User: The target is 6-carboxy-5,6,7,8-tetrahydropterin synthase from Taylorella equigenitalis, possibly one domain of it: MKVVKTFNFDIAHLLDGHDGKCKNLHGHTYRLEVEVAGPVIEDGPKKGMVIDFADLKSVVDDLIIARMDHAFLYDSTNERETAIAQLLEGWNMKTYPFKHRTTAENISRHIFDLLRERLEGVNRVRLWETPSSYSECTFDDEI

The starting binder is an antibody Fv: VH: EVQLQQSGAELVRPGALVKLSCKASGFRFSDILLHWVKQRPEQGLELIGWIRMNSGKTIYDPKFQDKASITADTSSNTAYLQLSSLTSEDTAVYYCARINPLRFDYWGQGTTLTVSS VL: DIKMTQSPSSMSASLGESVTITCKASRDITGFLSWYQQKPWKSPKTLIYYADRLDDGVPSRFSGSGSGQDYSLTISSLESDDTATYYCLQDYEYPWTFGSGTKLELK

Structure prediction before any mutation:
């Protein structure tokens, strides 16, 4: 059985060195889907659920939303992106570092890795960059 | 009551193989992500890897990839840590621990492994 | 791997004193930092997670703080029961790594 919960968060970033529009500082409202797969719980106060959506919400809010929402997401291996982050941090603004370019693919993989290391049954993460485009990371690529 | 019960102390020779166990009780085994942790007095605590008890899928710290094998038996609610090609560097206390999404909430009592020629 | 530099390695303090233990990460870990207490011959026990959240049943004299690369654990009004080794753990990036530990002894 599979259940999905969706979340939203807003970010700003740039892809330094991109040959198109993404080289410029810009924002996204991401839609994040978290899919949990597993057996239906058979007894106790959570009976009939794969996971309690309130519990899933609490974990994702703490691990992902609280840390990334309204943040400047940047590649900490990139000199110019790091310089921007340091300026923002000096103004007491919110930043979030990555060790790779902040593409939808790398962001979705990071989110998937954070969740799968803590929650049983995290099967898929889907990150919508626009209403028509998303990046997806699945559990099937793990061993 | 929730408990992680580990197997007893082991004294083994260099080059041998050992299999340590961690039995979960007081909850259903299918809901556990289980970690193994090595502790030496001078090197502190090191994570070895973890297993999803219901699927048997594992991930290892790269430095333990060729040393450790983590398995589970869901019928007995027991996880295992197998260590191969033992040396004096493997002498340590080994813990199993359960993750509650944000932190380790239960630890086994530890198993002392001594590798002595 | 993210290296955790914990200091001091050992310390002595008197009952009722306040002490601070620090951890520095080699990279920004965005608050993915927890503190563990290990008493002699016992398993570790969680004190604090997400840098500043007190775990259930932990006395309020324990507090955590920090952001970015720099984190600290403060123990106010030391009690005899606080004799232990304290470890930080980063859980931002696998493999998760511990600090080297701080051994706290009461005079």
């Amino acid at each position: 059985m599979k259940v999905v919960k969706t979340f939203n968060f807003d970010i700003a970033h740039l892809l330094d060195g991109h040959d198109g529009k993404c080289k410029n500082l810009h924002g996204h409202t991401y839609r994040l889907e978290v899919e949990v797969a597993g057996p239906v719980i058979e007894d106790g106060p959570k009976k009939g659920m794969v996971i309690d959506f309130a519990d899933l919400k609490s974990v994702v809010d703490d691990l992902i939303i609280a840390r990334m929402d309204h943040a400047f997401l940047y590649d900490s291996t990139n000199e110019r992106e790091t310089a921007i982050a340091q300026l923002l941090e000096g103004w007491n603004m919110k930043t979030y570092p990555f060790k790779h370019r902040t593409t939808a693919e790398n962001i979705s993989r990071h989110i998937f890795d954070l969740l799968r290391e803590r929650l049983e049954g995290v099967n898929r993460v889907r990150l919508w960059e626009t209403p028509s485009s998303y990046s997806e990371c699945t559990f099937d690529d793990e061993i | 009551e929730v408990q992680l019960q580990q197997s007893g102390a082991e004294l083994v020779r260099p080059g041998a193989l050992v299999k340590l166990s961690c039995k979960a009780s007081g909850f259903r085994f299918s809901d556990i992500l289980l970690h193994w942790v090595k502790q030496r007095p001078e090197q502190g605590l090191e994570l070895i890897g973890w297993i999803r008890m219901n699927s048997g899928k594992t991930i290892y710290d790269p430095k333990f990839q060729d040393k450790a094998s983590i398995t589970a038996d869901t019928s007995s609610n027991t996880a295992y840590l197998q260590l191969s090609s033992l040396t004096s560097e493997d002498t340590a206390v080994y813990y199993c621990a359960r993750i509650n999404p944000l932190r380790f909430d239960y630890w086994g009592q530890g198993t002392t492994l001594t590798v002595s020629s | 791997d993210i290296k955790m530099t914990q200091s001091p390695s050992s310390m002595s303090a008197s009952l009722g004193e306040s002490v601070t233990i620090t951890c520095k990460a080699s990279r920004d870990i965005t608050g993915f930092l927890s503190w563990y207490q290990q008493k002699p011959w016992k398993s570790p026990k969680t004190l604090i997670y997400y840098a500043d959240r007190l775990d259930d049943g932990v006395p309020s004299r324990f507090s955590g703080s920090g952001s970015g690369q720099d984190y600290s654990l403060t123990i106010s009004s030391l009690e005899s029961d606080d004799t232990a080794t304290y470890y930080c753990l980063q859980d931002y990036e696998y493999p998760w790594t511990f600090g080297s530990g701080t051994k706290l002894e009461l005079k």

How does it sit?

Expert: All structures and effects here are computed, with no experimental confirmation. H: and L: mark the binder's heavy and light chains, each numbered sequentially; target residues have no prefix.

The Fv covers the helical residues Arg116 to Arg118 and the following loop. L:Asp91 forms a salt bridge with Arg118, while L:Trp96 packs against Arg118 and hydrogen-bonds to Glu117. The light chain also reaches helical Asp62, Leu63 and Arg67. Each step is compared with the parent, the best design so far.

User: Does L:Phe32→Ile improve complementarity with the target?

Expert: No, predicted binding is about unchanged. In CDR-L1, the phenyl ring lies against Leu63, Arg67, Leu114 and Arg118, whereas the smaller isoleucine meets only Asp62. The pose shifts and H:Arg28 gains hydrogen bonds to the Pro39 and Val50 backbones, perhaps offsetting the loss. The parent stays.

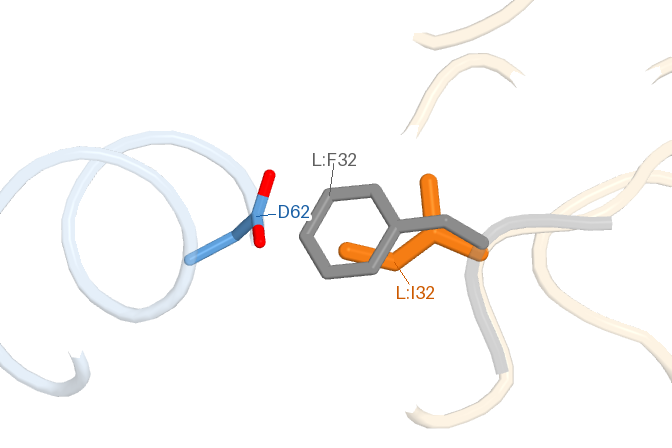
L:Phe32→Ile near Asp62, with the old binder overlaid on the new pose; close-ups show old side chains gray, new ones orange and target residues blue. Each close-up shows one of several predicted models, with close polar atoms joined by dashes; the discussion ignores those that don't recur across predictions.

User: Verdict on L:Tyr50→Phe?

Expert: Beneficial, by prediction. This CDR-L2 tyrosine hydrogen-bonds to Arg67 and rests against it. Phenylalanine gives up the bond but contacts Asp62 and Leu63 as well as Arg67, suggesting that broader packing is worth more here than the hydroxyl. This becomes the parent.

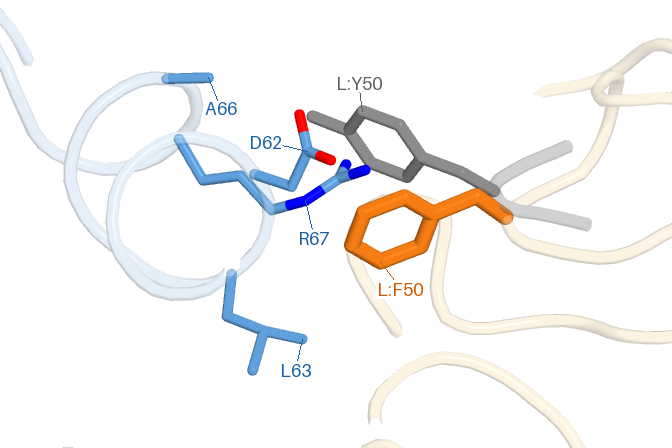
L:Tyr50→Phe with Asp62, Leu63, Ala66 and Arg67.

User: Would L:Trp96→Tyr be a step backward?

Expert: Yes, modelled binding worsens. The CDR-L3 tryptophan hydrogen-bonds to Glu117 and packs against both it and Arg118. Tyrosine only grazes them, and the pose shifts. Its single ring probably cannot replace the indole's broad face and well-placed donor, so tryptophan stays.

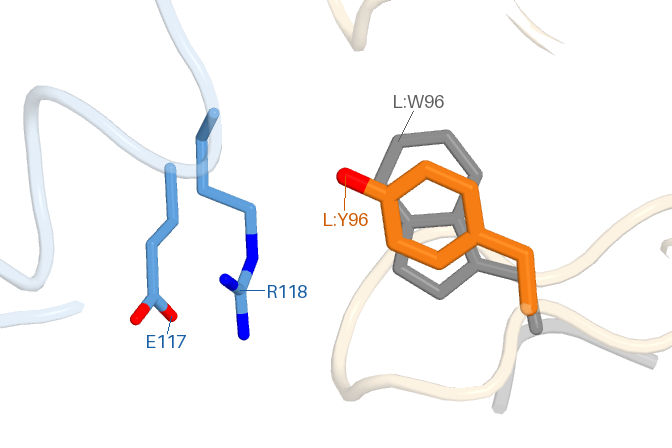
L:Trp96→Tyr beside Glu117 and Arg118, with the old binder overlaid on the new pose.

User: Would you expect H:Ile32→Gly to destabilise the complex?

Expert: Yes, severely: the prediction yields no reliable pose. This CDR-H1 isoleucine hardly touches Glu120, so direct contacts do not explain the result. Glycine may leave the loop too flexible. The substitution is dropped.

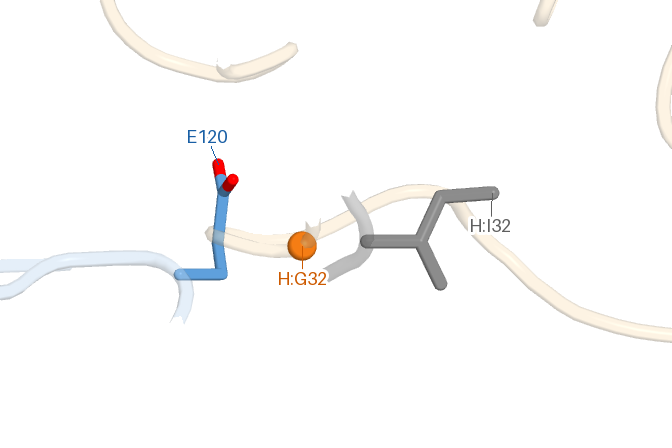
H:Ile32→Gly near Glu120, with the variant overlaid on the earlier pose.

User: What does H:Ile99→Trp do to affinity?

Expert: It lowers predicted affinity. Both residues pack against Arg118 from CDR-H3, and tryptophan adds a hydrogen bond to its backbone. However, the pose shifts, pulling H:Trp50 off Arg116 and Phe139. The extra bulk seems to cost more elsewhere than it gains locally, and isoleucine is retained.

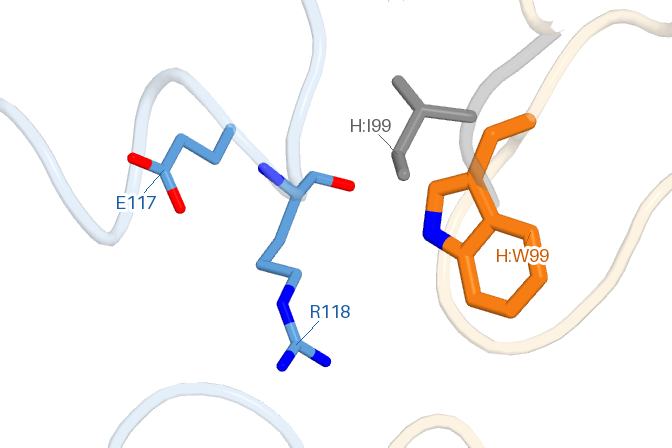
H:Ile99→Trp with Glu117 and Arg118.

User: Do H:His35→Lys, L:Thr30→Ile and L:Tyr94→Glu together improve the fit?

Expert: No, computed binding worsens and the pose moves. In CDR-H1, lysine loses histidine's faint contact with Glu117. In CDR-L1, isoleucine still meets Tyr96 and Pro97, but the backbone hydrogen bond with Arg67 disappears. In CDR-L3, glutamate replaces a ring packed against Glu117 with a nearby like charge. Repulsion is plausible, though no substitution is tested alone. None is kept.

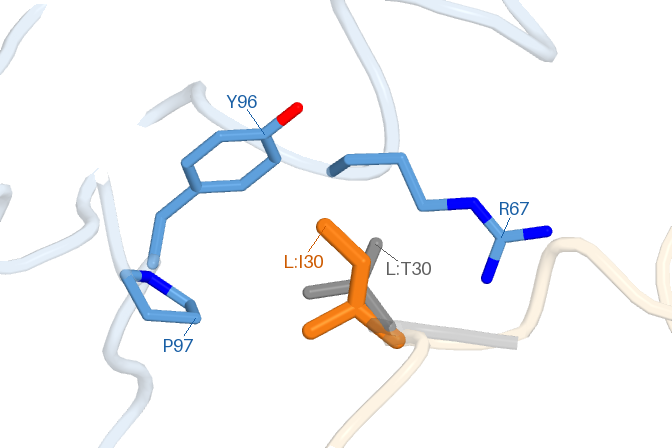
L:Thr30→Ile with Arg67, Tyr96 and Pro97.

User: Verdict on H:Lys57→Val, H:Ile59→Val and L:Trp96→Arg?

Expert: Predicted to be detrimental. The shorter CDR-H2 valines lose lysine's packing on Phe139 and isoleucine's light touch on Arg116. L:Arg96 hydrogen-bonds to the Glu117 backbone but brings positive charge close to Arg118, and the pose shifts. This fits the earlier preference for tryptophan, although the blame cannot be divided. The parent stands.

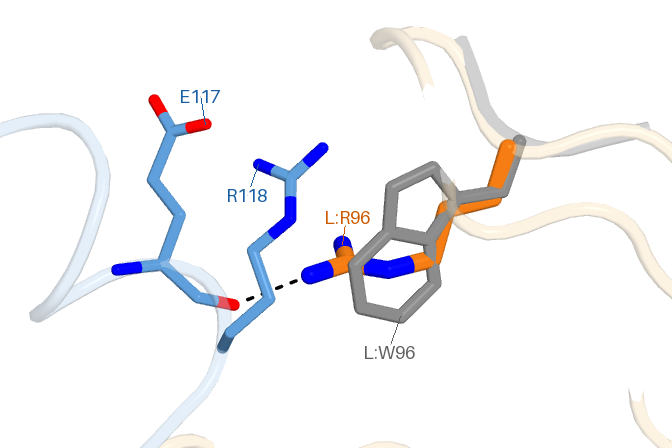
L:Trp96→Arg beside Glu117 and Arg118, with the old binder overlaid on the new pose.

User: Would H:Asp31→Gly set the binder back?

Expert: No, it is a predicted step forward. Either residue only brushes Glu120 from CDR-H1, but H:Met53 now makes a backbone hydrogen bond with that glutamate. Removing a negative charge nearby may ease the approach. Glycine is carried forward.

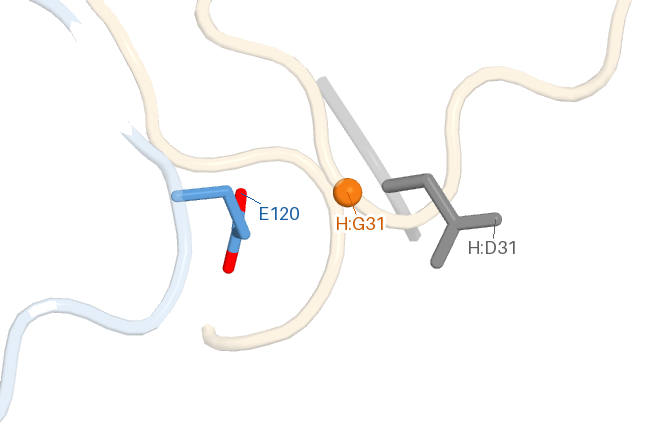
H:Asp31→Gly near Glu120.

User: Would you expect H:Ile32→Pro, H:Pro101→His and L:Phe32→Gln to destabilise the complex?

Expert: No, the complex is predicted to be more stable. H:Pro32 remains marginal to Glu120 and may stiffen its loop. In CDR-H3, histidine trades proline's Val59 contact for Ile51, still meets Leu119, and bonds backbone to backbone with Arg118. L:Gln32 gives up the ring's packing and only skims Leu63, Arg67 and Arg118.

The pose shifts, bringing H:Arg28 onto Pro39 and Ile41. All three substitutions enter the parent, and the credit belongs to the set.

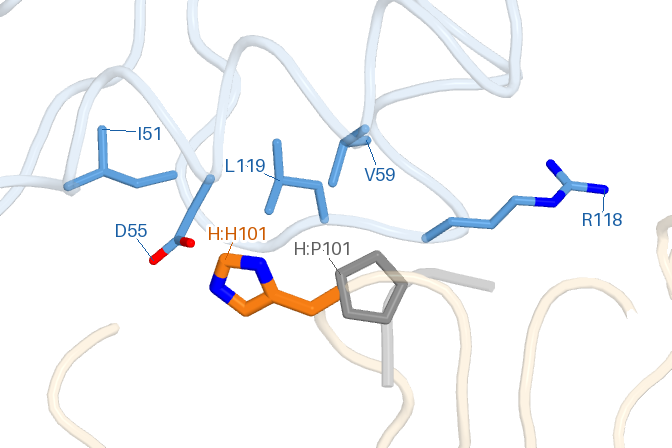
H:Pro101→His with Ile51, Asp55, Val59, Arg118 and Leu119.

User: What do H:Pro32→Gln, H:Leu33→Ile and L:Asp91→Tyr do to affinity?

Expert: They lower predicted affinity sharply. H:Gln32, like proline, scarcely reaches Glu120. Next door, isoleucine packs on Glu117 but loses leucine's backbone hydrogen bond with Glu120. In CDR-L3, uncharged tyrosine keeps the backbone bond with Arg118 and forfeits the salt bridge. That lost charge pair is a likely contributor, though it is not isolated. All three are discarded.

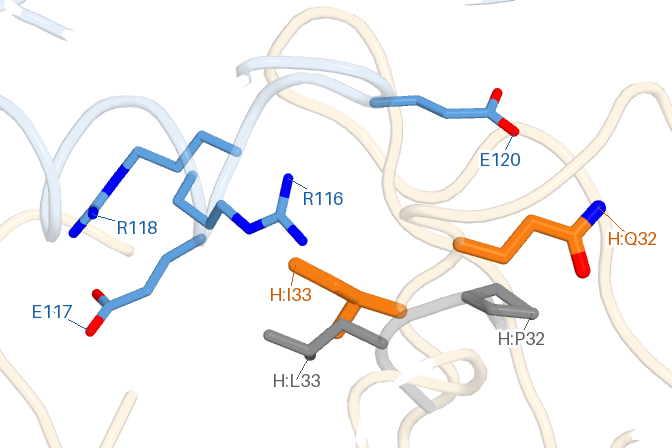
H:Leu33→Ile and H:Pro32→Gln with Arg116, Glu117, Arg118 and Glu120.

User: Does H:Arg28→Lys improve complementarity?

Expert: No, modelled binding is far worse. From CDR-H1, arginine hydrogen-bonds to the Pro39 and Val50 backbones and packs on Pro39 and Ile41. Lysine barely reaches Ile41 and Asp43, and the shifted pose takes H:Phe29 off Gly38 and Gly121. Since the charge is conserved, arginine's flat, forked hydrogen-bonding group is probably what matters. Arginine stays.

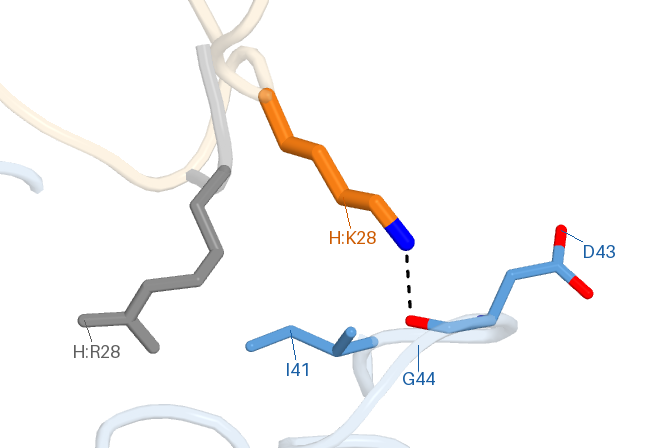
H:Arg28→Lys with Ile41, Asp43 and Gly44, the old binder overlaid on the new pose.

User: Verdict on H:Ser55→Glu?

Expert: Strongly detrimental in the prediction, with no dependable pose. This CDR-H2 serine sits at the fringe, just touching Glu142. A longer, negative side chain could repel that glutamate, but there are no trustworthy new contacts to confirm it. Serine remains.

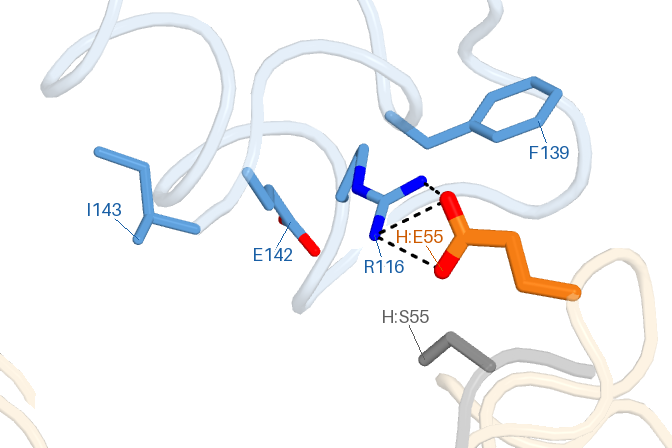
H:Ser55→Glu with Arg116, Phe139, Glu142 and Ile143.

User: Would H:Arg28→Tyr, H:Arg98→Phe and L:Arg53→Asn be a step backward?

Expert: Yes, a large predicted one, leaving the pose uncertain. In the parent, H:Arg28 holds the Pro39 and Val50 backbones, H:Arg98 in CDR-H3 lies against Glu120, and L:Arg53 in CDR-L2 forms a salt bridge with Asp62. Neutral replacements presumably suit these carbonyls and carboxylates poorly, though their separate costs are unknown. The arginines are kept.

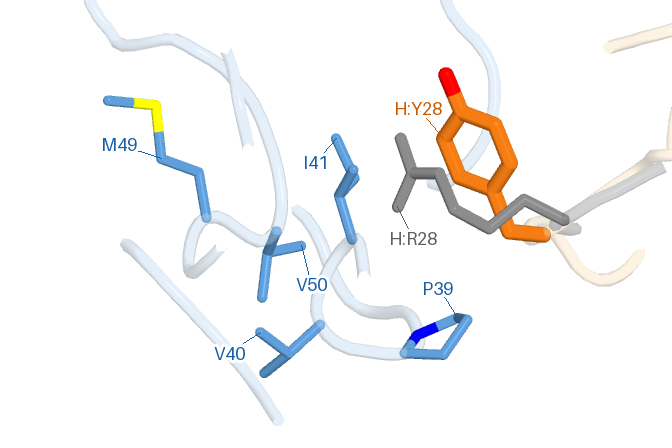
H:Arg28→Tyr with Pro39, Val40, Ile41, Met49 and Val50.

User: Would you expect H:Arg52→Gln, L:Phe50→His and L:Asp91→Glu to destabilise the complex?

Expert: Yes, the predicted loss is large. In CDR-H2, glutamine packs on Glu120 and Phe139 but lacks arginine's Glu142 salt bridge and its bond to the Arg116 backbone. L:His50 keeps the Asp62 contact and adds a hydrogen bond to Arg67. L:Glu91 preserves the Arg118 salt bridge without the backbone bond. The pose shifts and H:Arg28 loses Pro39 and Ile41. No single cause can be assigned, and the set is dropped.

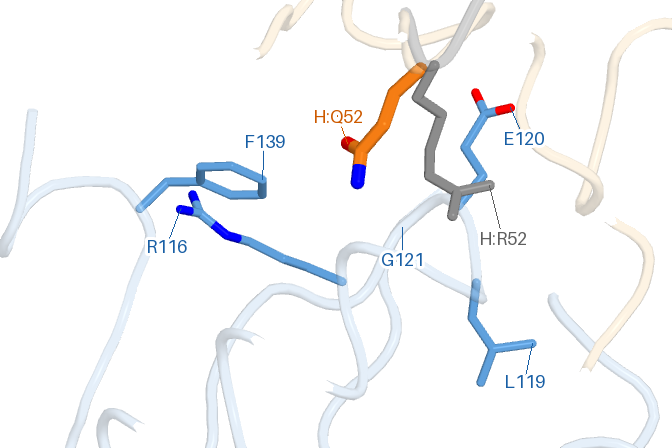
H:Arg52→Gln with Arg116, Leu119, Glu120, Gly121 and Phe139, the old binder overlaid on the new pose.

User: What does L:Thr30→Glu do to affinity?

Expert: It raises predicted affinity. Threonine already hydrogen-bonds to Arg67 and packs against it. Glutamate keeps the packing, has a backbone hydrogen bond there and adds a salt bridge, while L:Gln32 settles against Leu63. Matching the arginine's charge probably explains the gain. This is the new parent.

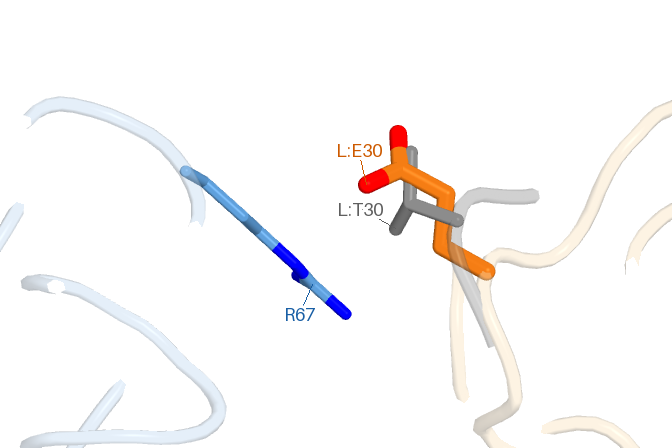
L:Thr30→Glu beside Arg67.

User: Do H:Phe29→Tyr, H:Asn54→Thr and H:Asn100→Tyr improve the fit?

Expert: No, predicted binding is much worse, and no convincing pose emerges. In the parent, H:Phe29 in CDR-H1 nestles against Val36, Ala37, Gly38, Glu120 and Gly121. H:Asn54 in CDR-H2 grazes Arg116, and H:Asn100 in CDR-H3 packs on Glu120 and hydrogen-bonds to its backbone. Either tyrosine might crowd its site, but the effects cannot be separated. None is adopted.

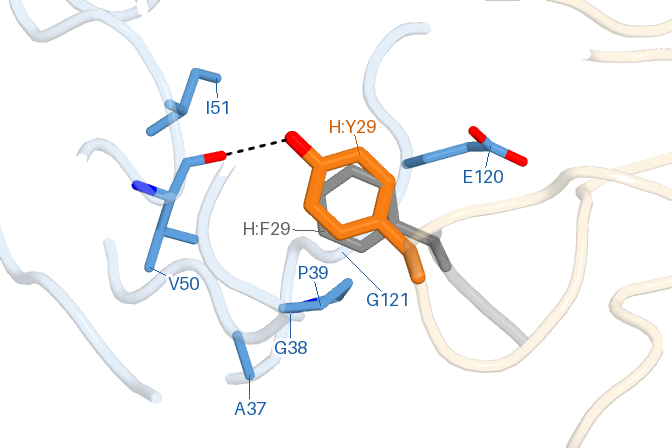
H:Phe29→Tyr with Ala37, Gly38, Pro39, Val50, Ile51, Glu120 and Gly121.

User: Verdict on H:Leu102→Arg?

Expert: Predicted to be highly detrimental. This CDR-H3 leucine packs against Val59, Leu63 and Arg118, and bonds backbone to backbone with Arg118. The variant adopts a different pose, its arginine hydrogen-bonding to Thr95 and touching Pro97. A positive charge probably suits neither the hydrophobic patch nor the neighbouring Arg118. Leucine stays.

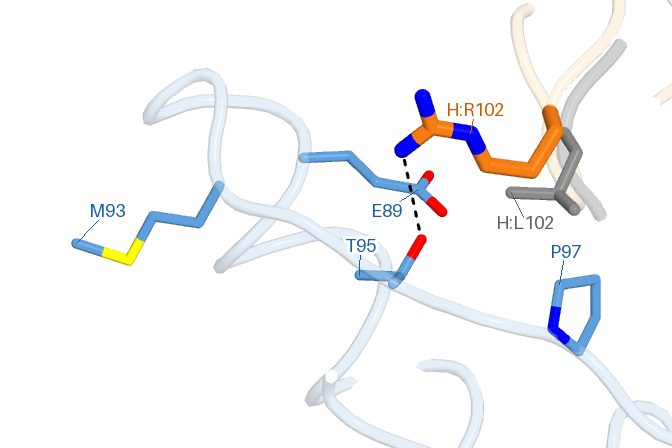
H:Leu102→Arg with Glu89, Met93, Thr95 and Pro97, the old binder overlaid on the new pose.

User: Which design is best overall?

Expert: The one carrying H:Asp31→Gly, H:Ile32→Pro, H:Pro101→His, L:Thr30→Glu, L:Phe32→Gln and L:Tyr50→Phe. It is predicted to bind far better than the start, with a confidently modelled interface.

Its sequence is: VH: EVQLQQSGAELVRPGALVKLSCKASGFRFSGPLLHWVKQRPEQGLELIGWIRMNSGKTIYDPKFQDKASITADTSSNTAYLQLSSLTSEDTAVYYCARINHLRFDYWGQGTTLTVSS VL: DIKMTQSPSSMSASLGESVTITCKASRDIEGQLSWYQQKPWKSPKTLIYFADRLDDGVPSRFSGSGSGQDYSLTISSLESDDTATYYCLQDYEYPWTFGSGTKLELK

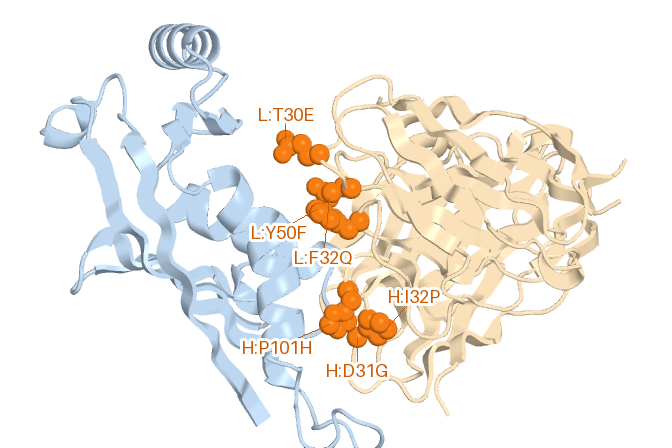
The whole final complex, with the target pale blue, the binder pale orange and side chains that differ from the start as orange spheres.

User: What does this target want from a binder?

Expert: The predictions favor a close grip on Arg118, with acidic L:Asp91, the broad ring of L:Trp96, modestly sized H:Ile99, and backbone bonds from H:His101 and H:Leu102. That leucine also supplies hydrophobic packing against Val59 and Leu63.

On one flank, they favor H:Arg28 for the Pro39 and Val50 backbones, with H:Phe29 packed alongside and H:Gly31 near Glu120. On the other, they favor acidic L:Glu30 opposite Arg67 and nonpolar L:Phe50 by Asp62. H:Arg52 and L:Arg53 pair with Glu142 and Asp62, although their value, like that of L:Asp91 and H:Phe29, is inferred from contacts and combined substitutions.

They argue against acids facing Glu117, Glu120 or Glu142, positive charge crowding Arg118, glycine in place of H:Ile32 and tryptophan in place of H:Ile99. Even conservative swaps are costly in the predictions when they remove a specific hydrogen-bonding shape, as with H:Arg28→Lys and L:Trp96→Tyr.